Interviewer: The surface in question is a patch made mostly of strands, with hydrophobic and charged side chains, on small nuclear ribonucleoprotein G. The binder is a nanobody, numbered sequentially along its chain.

Target: MPQAQPELKKYMEKRLFVQINGNRKVIGILRGYDVFMNIVLDEAVEEKSGGEKVRLGMVVIRGNSVVMLEALERIGDR

Starting nanobody: QVQLQESGGGLVQAGGSLRLSCAASGSNYIIIIMGWYRQAPGKEREFVATILSTGTAFYADSVKGRFTISRDNAKNTVYLQMNSLKPEDTAVYYCAVKVREDDSSPDDIDYWGQGTQVTVSS

Predicted starting complex, target first:
């Protein structure tokens, strides 16, 4: 389950990996989110099971569809 | 097919305001997302603001509190009210929309406007 909004705030303008229902995988730049974890990604790309990448541009991912979130860029220094 | 008509750009003094408009026309589509991007000379195009069909809006950190995006779903028009303008806001501003066409279109399609110049003099 995704965590509360504080984790998303630090990922603003960073590239995220988002796994959604149906084992779908989308990577994009976090442009925004709301209290229901609805997420707007930009420059988004969906990775299909065969390794094919499909450009989606800007997309909205419904919060109830999110299975997992992971940063692809380090946030903050060590 | 979607046609985008941008308007409202121009020259303004620092501290001033401008309101950009972008009207989408065409048939057989549903507009999912509308937004604004900008590109200054020698820089990459950057995100400014986006608004969902529900009215929920998101902004780049550099413009929060100064710019307001809104949309009129009945007219398929998106607006960008730009207040407290700074020289660093100088750029070509592009309207962008994501549409869902009929079943014969397998993916949502992005359309871009031609851009409108905004110049903020100090």
């Amino acid at each position: 389950m995704p965590q509360a909004q504080p984790e998303l705030k630090k990922y603003m303008e960073k590239r995220l990996f988002v796994q959604i229902n149906g084992n779908r995988k989308v990577i994009g730049i976090l442009r925004g989110y709301d209290v229901f974890m609805n997420i707007v990604l930009d420059e988004a790309v969906e990775e299909k099971s065969g390794g094919e990448k499909v450009r989606l541009g800007m997309v909205v991912i419904r919060g109830n569809s999110v299975v997992m979130l992971e940063a692809l860029e380090r946030i903050g220094d060590r | 097919q979607v046609q985008l008509q941008e308007s409202g750009g121009g020259l303004v003094q620092a501290g001033g305001s401008l309101r950009l408009s972008c009207a989408a026309s065409g048939s057989n589509y549903i507009i999912i997302i509308m937004g604004w991007y900008r590109q200054a000379p020698g820089k990459e195009r950057e995100f400014v603001a986006t608004i969902l069909s529900t009215g929920t809006a998101f902004y780049a950190d550099s413009v929060k509190g100064r710019f307001t995006i809104s949309r009129d779903n009945a007219k398929n028009t998106v607006y960008l009210q730009m207040n407290s303008l700074k020289p660093e806001d100088t750029a070509v501003y592009y309207c962008a929309v994501k549409v869902r066409e009929d079943d014969s279109s397998p993916d949502d399609i992005d359309y871009w406007g031609q851009g409108t110049q905004v110049t903020v003099s100090s």

What kind of evidence do we have?

Designer: Every structure and outcome here is computed, and none has been tested experimentally. The starting nanobody, our lead for now, has no reliably predicted binding position.

Interviewer: What happens with K98→F, D107→M and D110→Y, all in its CDR3?

Designer: The design comes out behind the start in the prediction. Three charges give way to largely hydrophobic side chains, but neither version docks convincingly, so contacts cannot explain why.

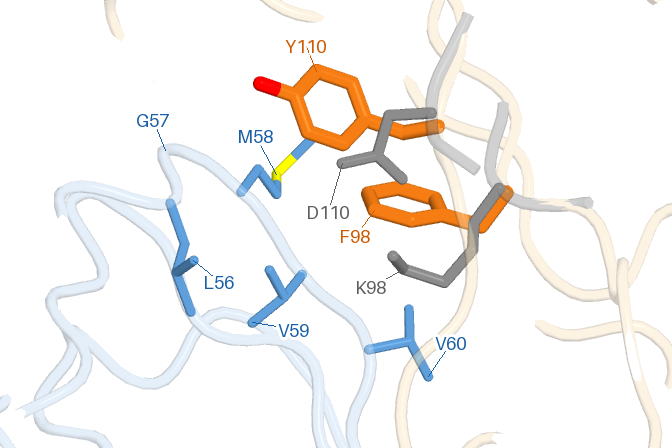
K98→F and D110→Y near target L56 to V60, with the old binder laid onto the new pose, old side chains gray, new ones orange and target residues blue. Dashes in these pictures mark polar contacts in a single prediction; only those that persist from model to model count as bonds in the text.

Interviewer: And T50→I, in CDR2?

Designer: Predicted affinity rises. A credible binding position appears, with I50 against target V40 and M58. Replacing a hydroxyl with hydrocarbon probably suits those nonpolar neighbors. This becomes the current lead.

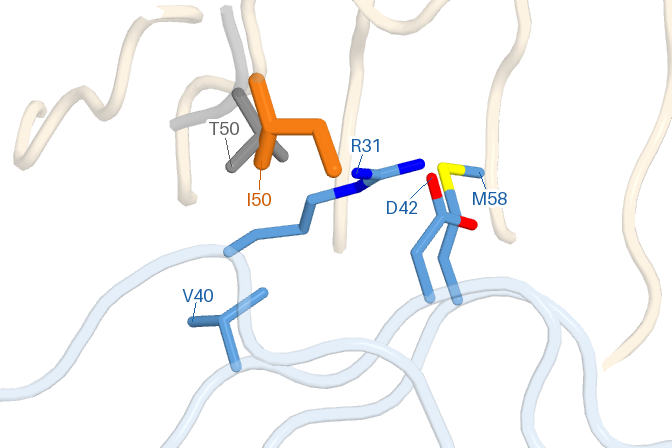
T50→I beside target R31, V40, D42 and M58.

Interviewer: What about I50→T with L52→M in CDR2 and D108→E in CDR3?

Designer: The combination is predicted to be deleterious. In the lead, I50 meets target V40 and M58, and L52 meets V40 and V60; now the placement is uncertain again. Restoring threonine is a plausible cause, though the three mutations are not separated here.

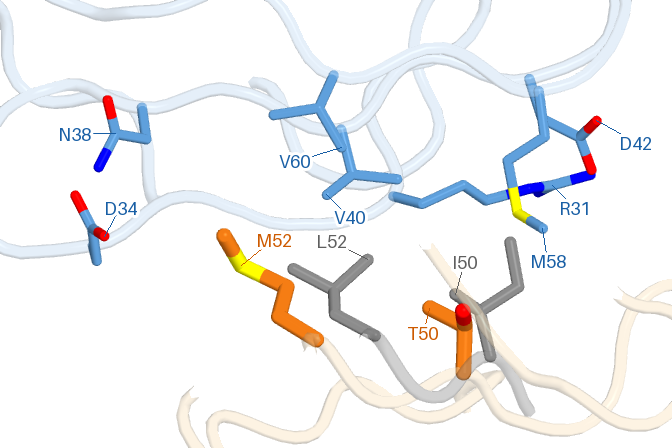
L52→M and I50→T near target V40, M58 and V60.

Interviewer: Suppose L52→M comes with K98→R and D110→L instead.

Designer: Predicted affinity increases, and all three enter the current lead. M52 keeps target V40 and trades V60 for Y33, D34 and N38. R98 retains lysine's hydrogen bonds to the target backbone at L56 and M58 and adds packing on V59. L110 gives up aspartate's hydrogen bond to the M58 backbone and rests on G57 and M58. More nonpolar contact may help, but no single mutation can claim the gain.

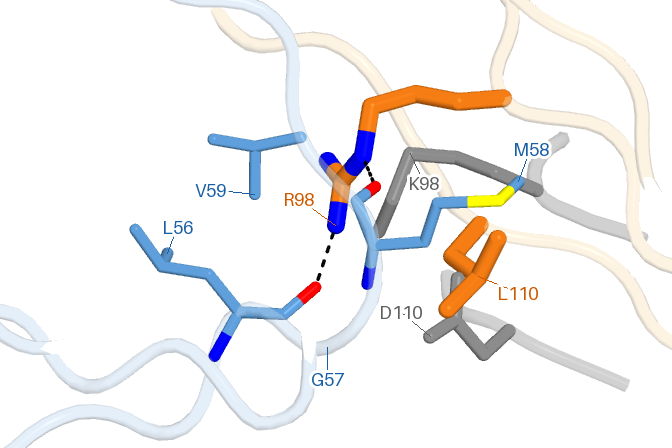
K98→R and D110→L alongside target L56, G57, M58 and V59.

Interviewer: How does F58→N fare, in the nanobody's CDR2?

Designer: Predicted affinity falls sharply. The ring lay across target M12, R31, G32 and Y33. Asparagine keeps the first two and hydrogen-bonds to the R31 backbone, which apparently cannot replace a broad aromatic face.

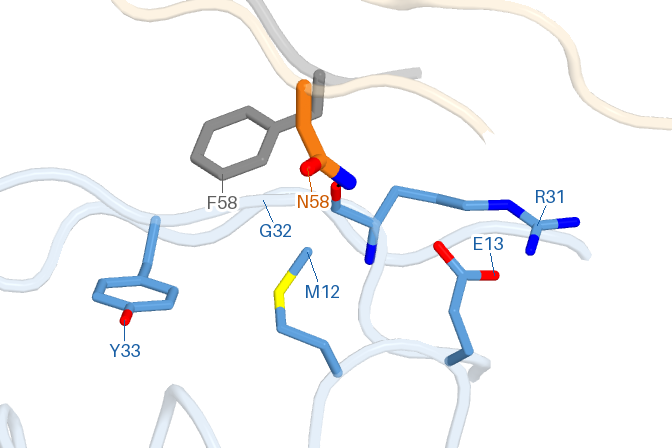
F58→N near target M12, R31, G32 and Y33.

Interviewer: What does R98→V do?

Designer: It comes out far behind in the prediction. Valine still touches target M58, but its side chain cannot hydrogen-bond, so the links to the L56 and M58 backbone go. The nanobody's L110 also loses its packing, and new contacts from D108 do not seem to compensate.

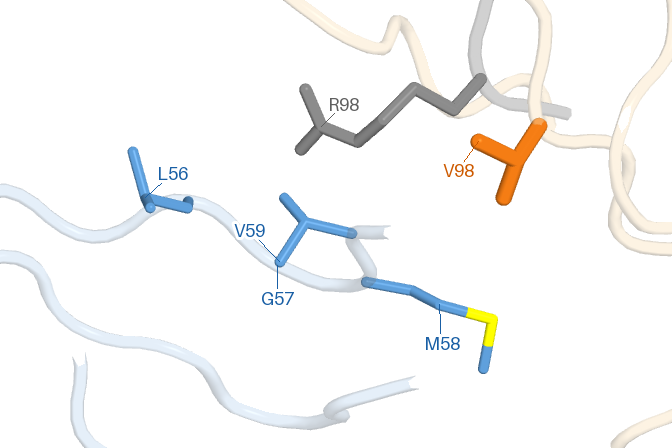
R98→V beside target L56 to V59.

Interviewer: And F58→V?

Designer: Predicted affinity decreases. Valine only grazes target M12, R31 and G32 and misses Y33. Being hydrophobic is seemingly not enough without the ring's reach.

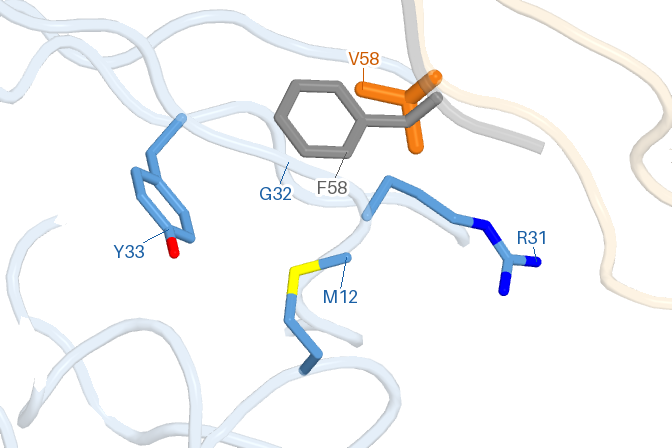
F58→V near target M12, R31, G32 and Y33.

Interviewer: How about R98→H?

Designer: That is predicted to be strongly deleterious. Histidine lies against target M58 and V60 but makes neither of arginine's backbone hydrogen bonds. It is polar, yet probably too short to make them.

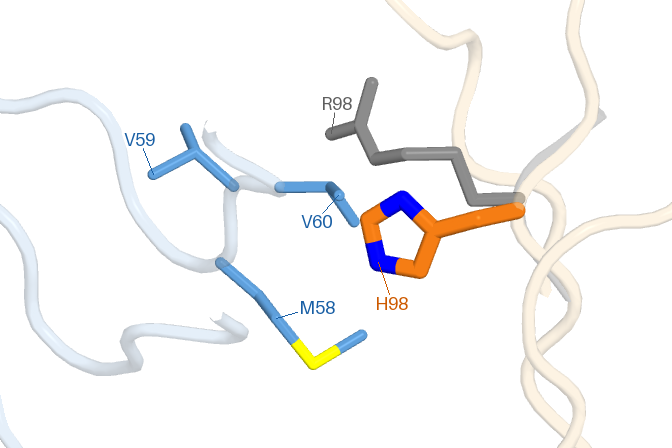
R98→H near target M58, V59 and V60, with the old binder laid onto the new pose.

Interviewer: In CDR1, what comes of I33→T?

Designer: A large drop in predicted affinity. Isoleucine sat against target V40, M58 and V60, and with threonine the nanobody no longer docks reliably. A smaller, more polar side chain likely fits that hydrophobic cluster poorly.

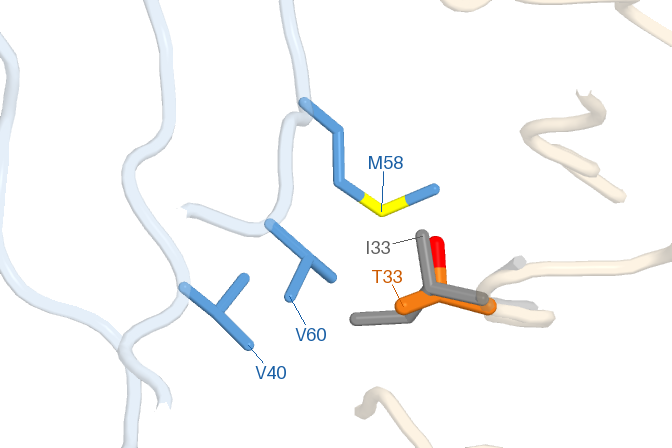
I33→T near target V40, M58 and V60, with the variant laid onto the earlier design's pose.

Interviewer: And T56→V, in CDR2?

Designer: It is predicted to be neutral, so the lead keeps threonine. That residue only brushes target Y33 and D34, and valine brushes Y33. Little seems to depend on this hydroxyl.

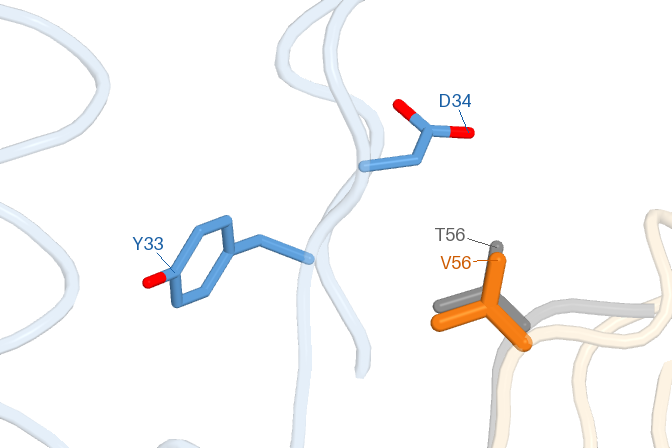
T56→V beside target Y33 and D34.

Interviewer: What about I33→P?

Designer: The design lands far behind the current lead in the prediction. Proline holds no lasting contact with the target, the nanobody shifts, and R98 loses its hydrogen bond to target L56. Proline both removes isoleucine's reach and constrains the backbone, and either could matter.

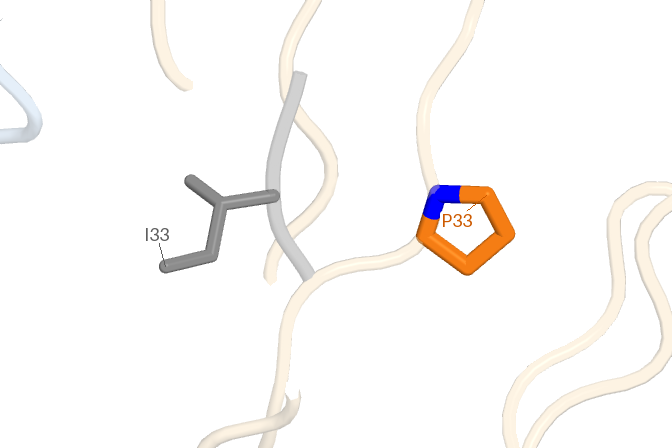
I33→P with the old binder laid onto the new pose and no target residue close enough to draw.

Interviewer: What does D108→E do alone?

Designer: It is predicted to be beneficial and joins the current lead. Aspartate had no consistent contact, while the longer glutamate just reaches target V59. Elsewhere, I50 gains target M58, M52 loses Y33 and N38, and F58 loses M12. These mixed changes do not clearly explain the gain.

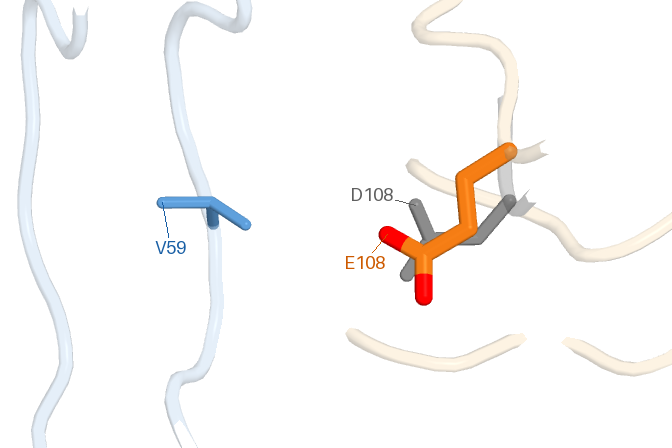
D108→E near target V59.

Interviewer: And P106→D, also in CDR3?

Designer: Predicted affinity holds about level, and proline stays. Neither residue engages the target steadily. M52 and F58 recover the contacts they just lost while I50 loses target R31 and M58, with no evident net effect.

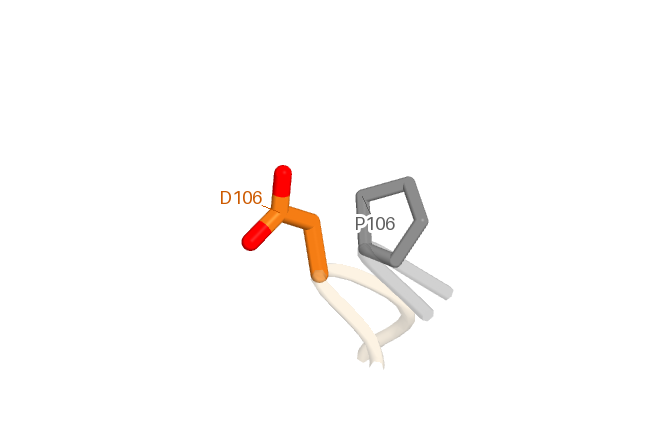
P106→D, with no target residue close enough to draw.

Interviewer: How does I33→M turn out?

Designer: Predicted affinity falls steeply. Methionine keeps target V40, M58 and V60 and even adds V59, so the contacts alone do not account for it. Together with threonine and proline, it suggests that isoleucine's particular branched, nonpolar shape matters.

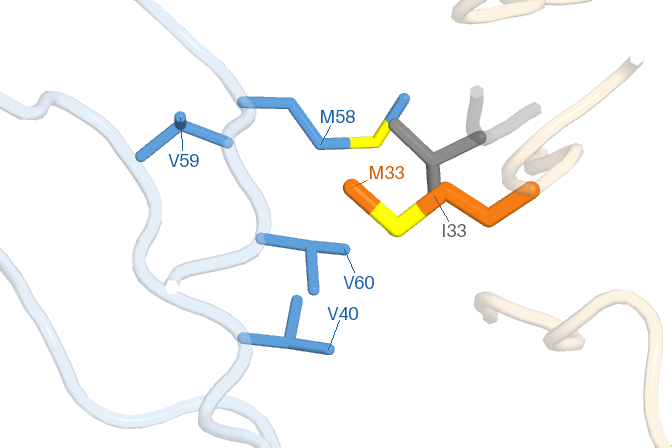
I33→M against target V40, M58, V59 and V60.

Interviewer: What about G35→Y, in CDR1?

Designer: The prediction puts it far behind. Glycine sits just within reach of target M58, and with tyrosine there is no dependable docking. There is probably no room for a large ring.

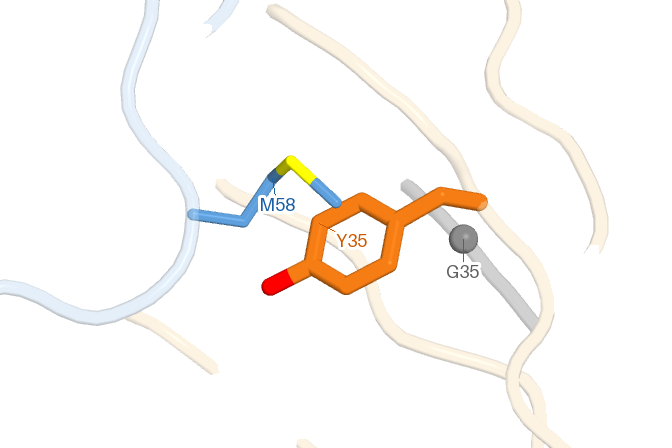
G35→Y beside target M58.

Interviewer: And R98→I?

Designer: Predicted affinity decreases greatly. Isoleucine contacts target M58, V59 and V60 but, like valine and histidine, lacks the backbone hydrogen bonds. The nanobody's I33 and I50 both lose target M58, and its R100 comes near target R62, a potentially repulsive pairing.

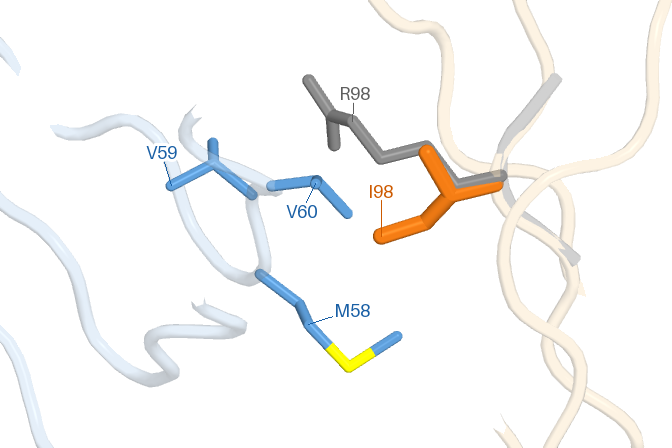
R98→I near target M58, V59 and V60, with the old binder laid onto the new pose.

Interviewer: What happens with D103→R, in CDR3?

Designer: The charge reversal is predicted to be neutral and is not kept. Neither side chain stays in contact with the target, which probably explains the indifference.

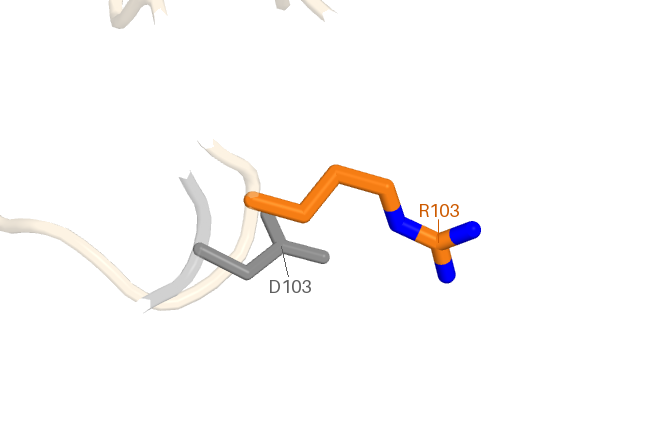
D103→R, with no target residue close enough to draw.

Interviewer: Which design is best overall?

Designer: The one carrying T50→I, L52→M, K98→R, D108→E and D110→L. It comes out far ahead of the start in the prediction, though confidence in its interface is only moderate.

Its sequence is: QVQLQESGGGLVQAGGSLRLSCAASGSNYIIIIMGWYRQAPGKEREFVAIIMSTGTAFYADSVKGRFTISRDNAKNTVYLQMNSLKPEDTAVYYCAVRVREDDSSPDEILYWGQGTQVTVSS

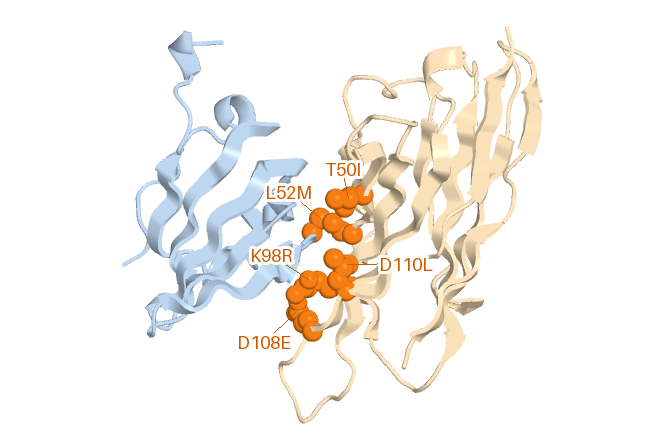
The final complex, with the target pale blue, the binder pale orange and side chains that differ from the start as orange spheres.

Interviewer: So what does this target want from a binder?

Designer: The predictions favor close hydrophobic packing over target V40, M58 and V60. Isoleucines at nanobody positions 33 and 50 supply it, with I32, M52 and L110 around them. They also favor a long hydrogen-bond donor at 98, here arginine, reaching the target backbone at L56 and M58, and an aromatic ring at 58 across target R31, G32 and Y33. In the framework, Y37 hydrogen-bonds to target D42 and F47 rests on R31, though neither was varied. Glutamate is preferred to aspartate at 108 for unclear reasons, while 56, 103 and 106 tolerate the mutations tried.

The predictions argue against threonine at 33 or 50, proline or methionine at 33, a bulky ring at 35, smaller side chains at 58, and trading the backbone hydrogen bonds at 98 for packing alone.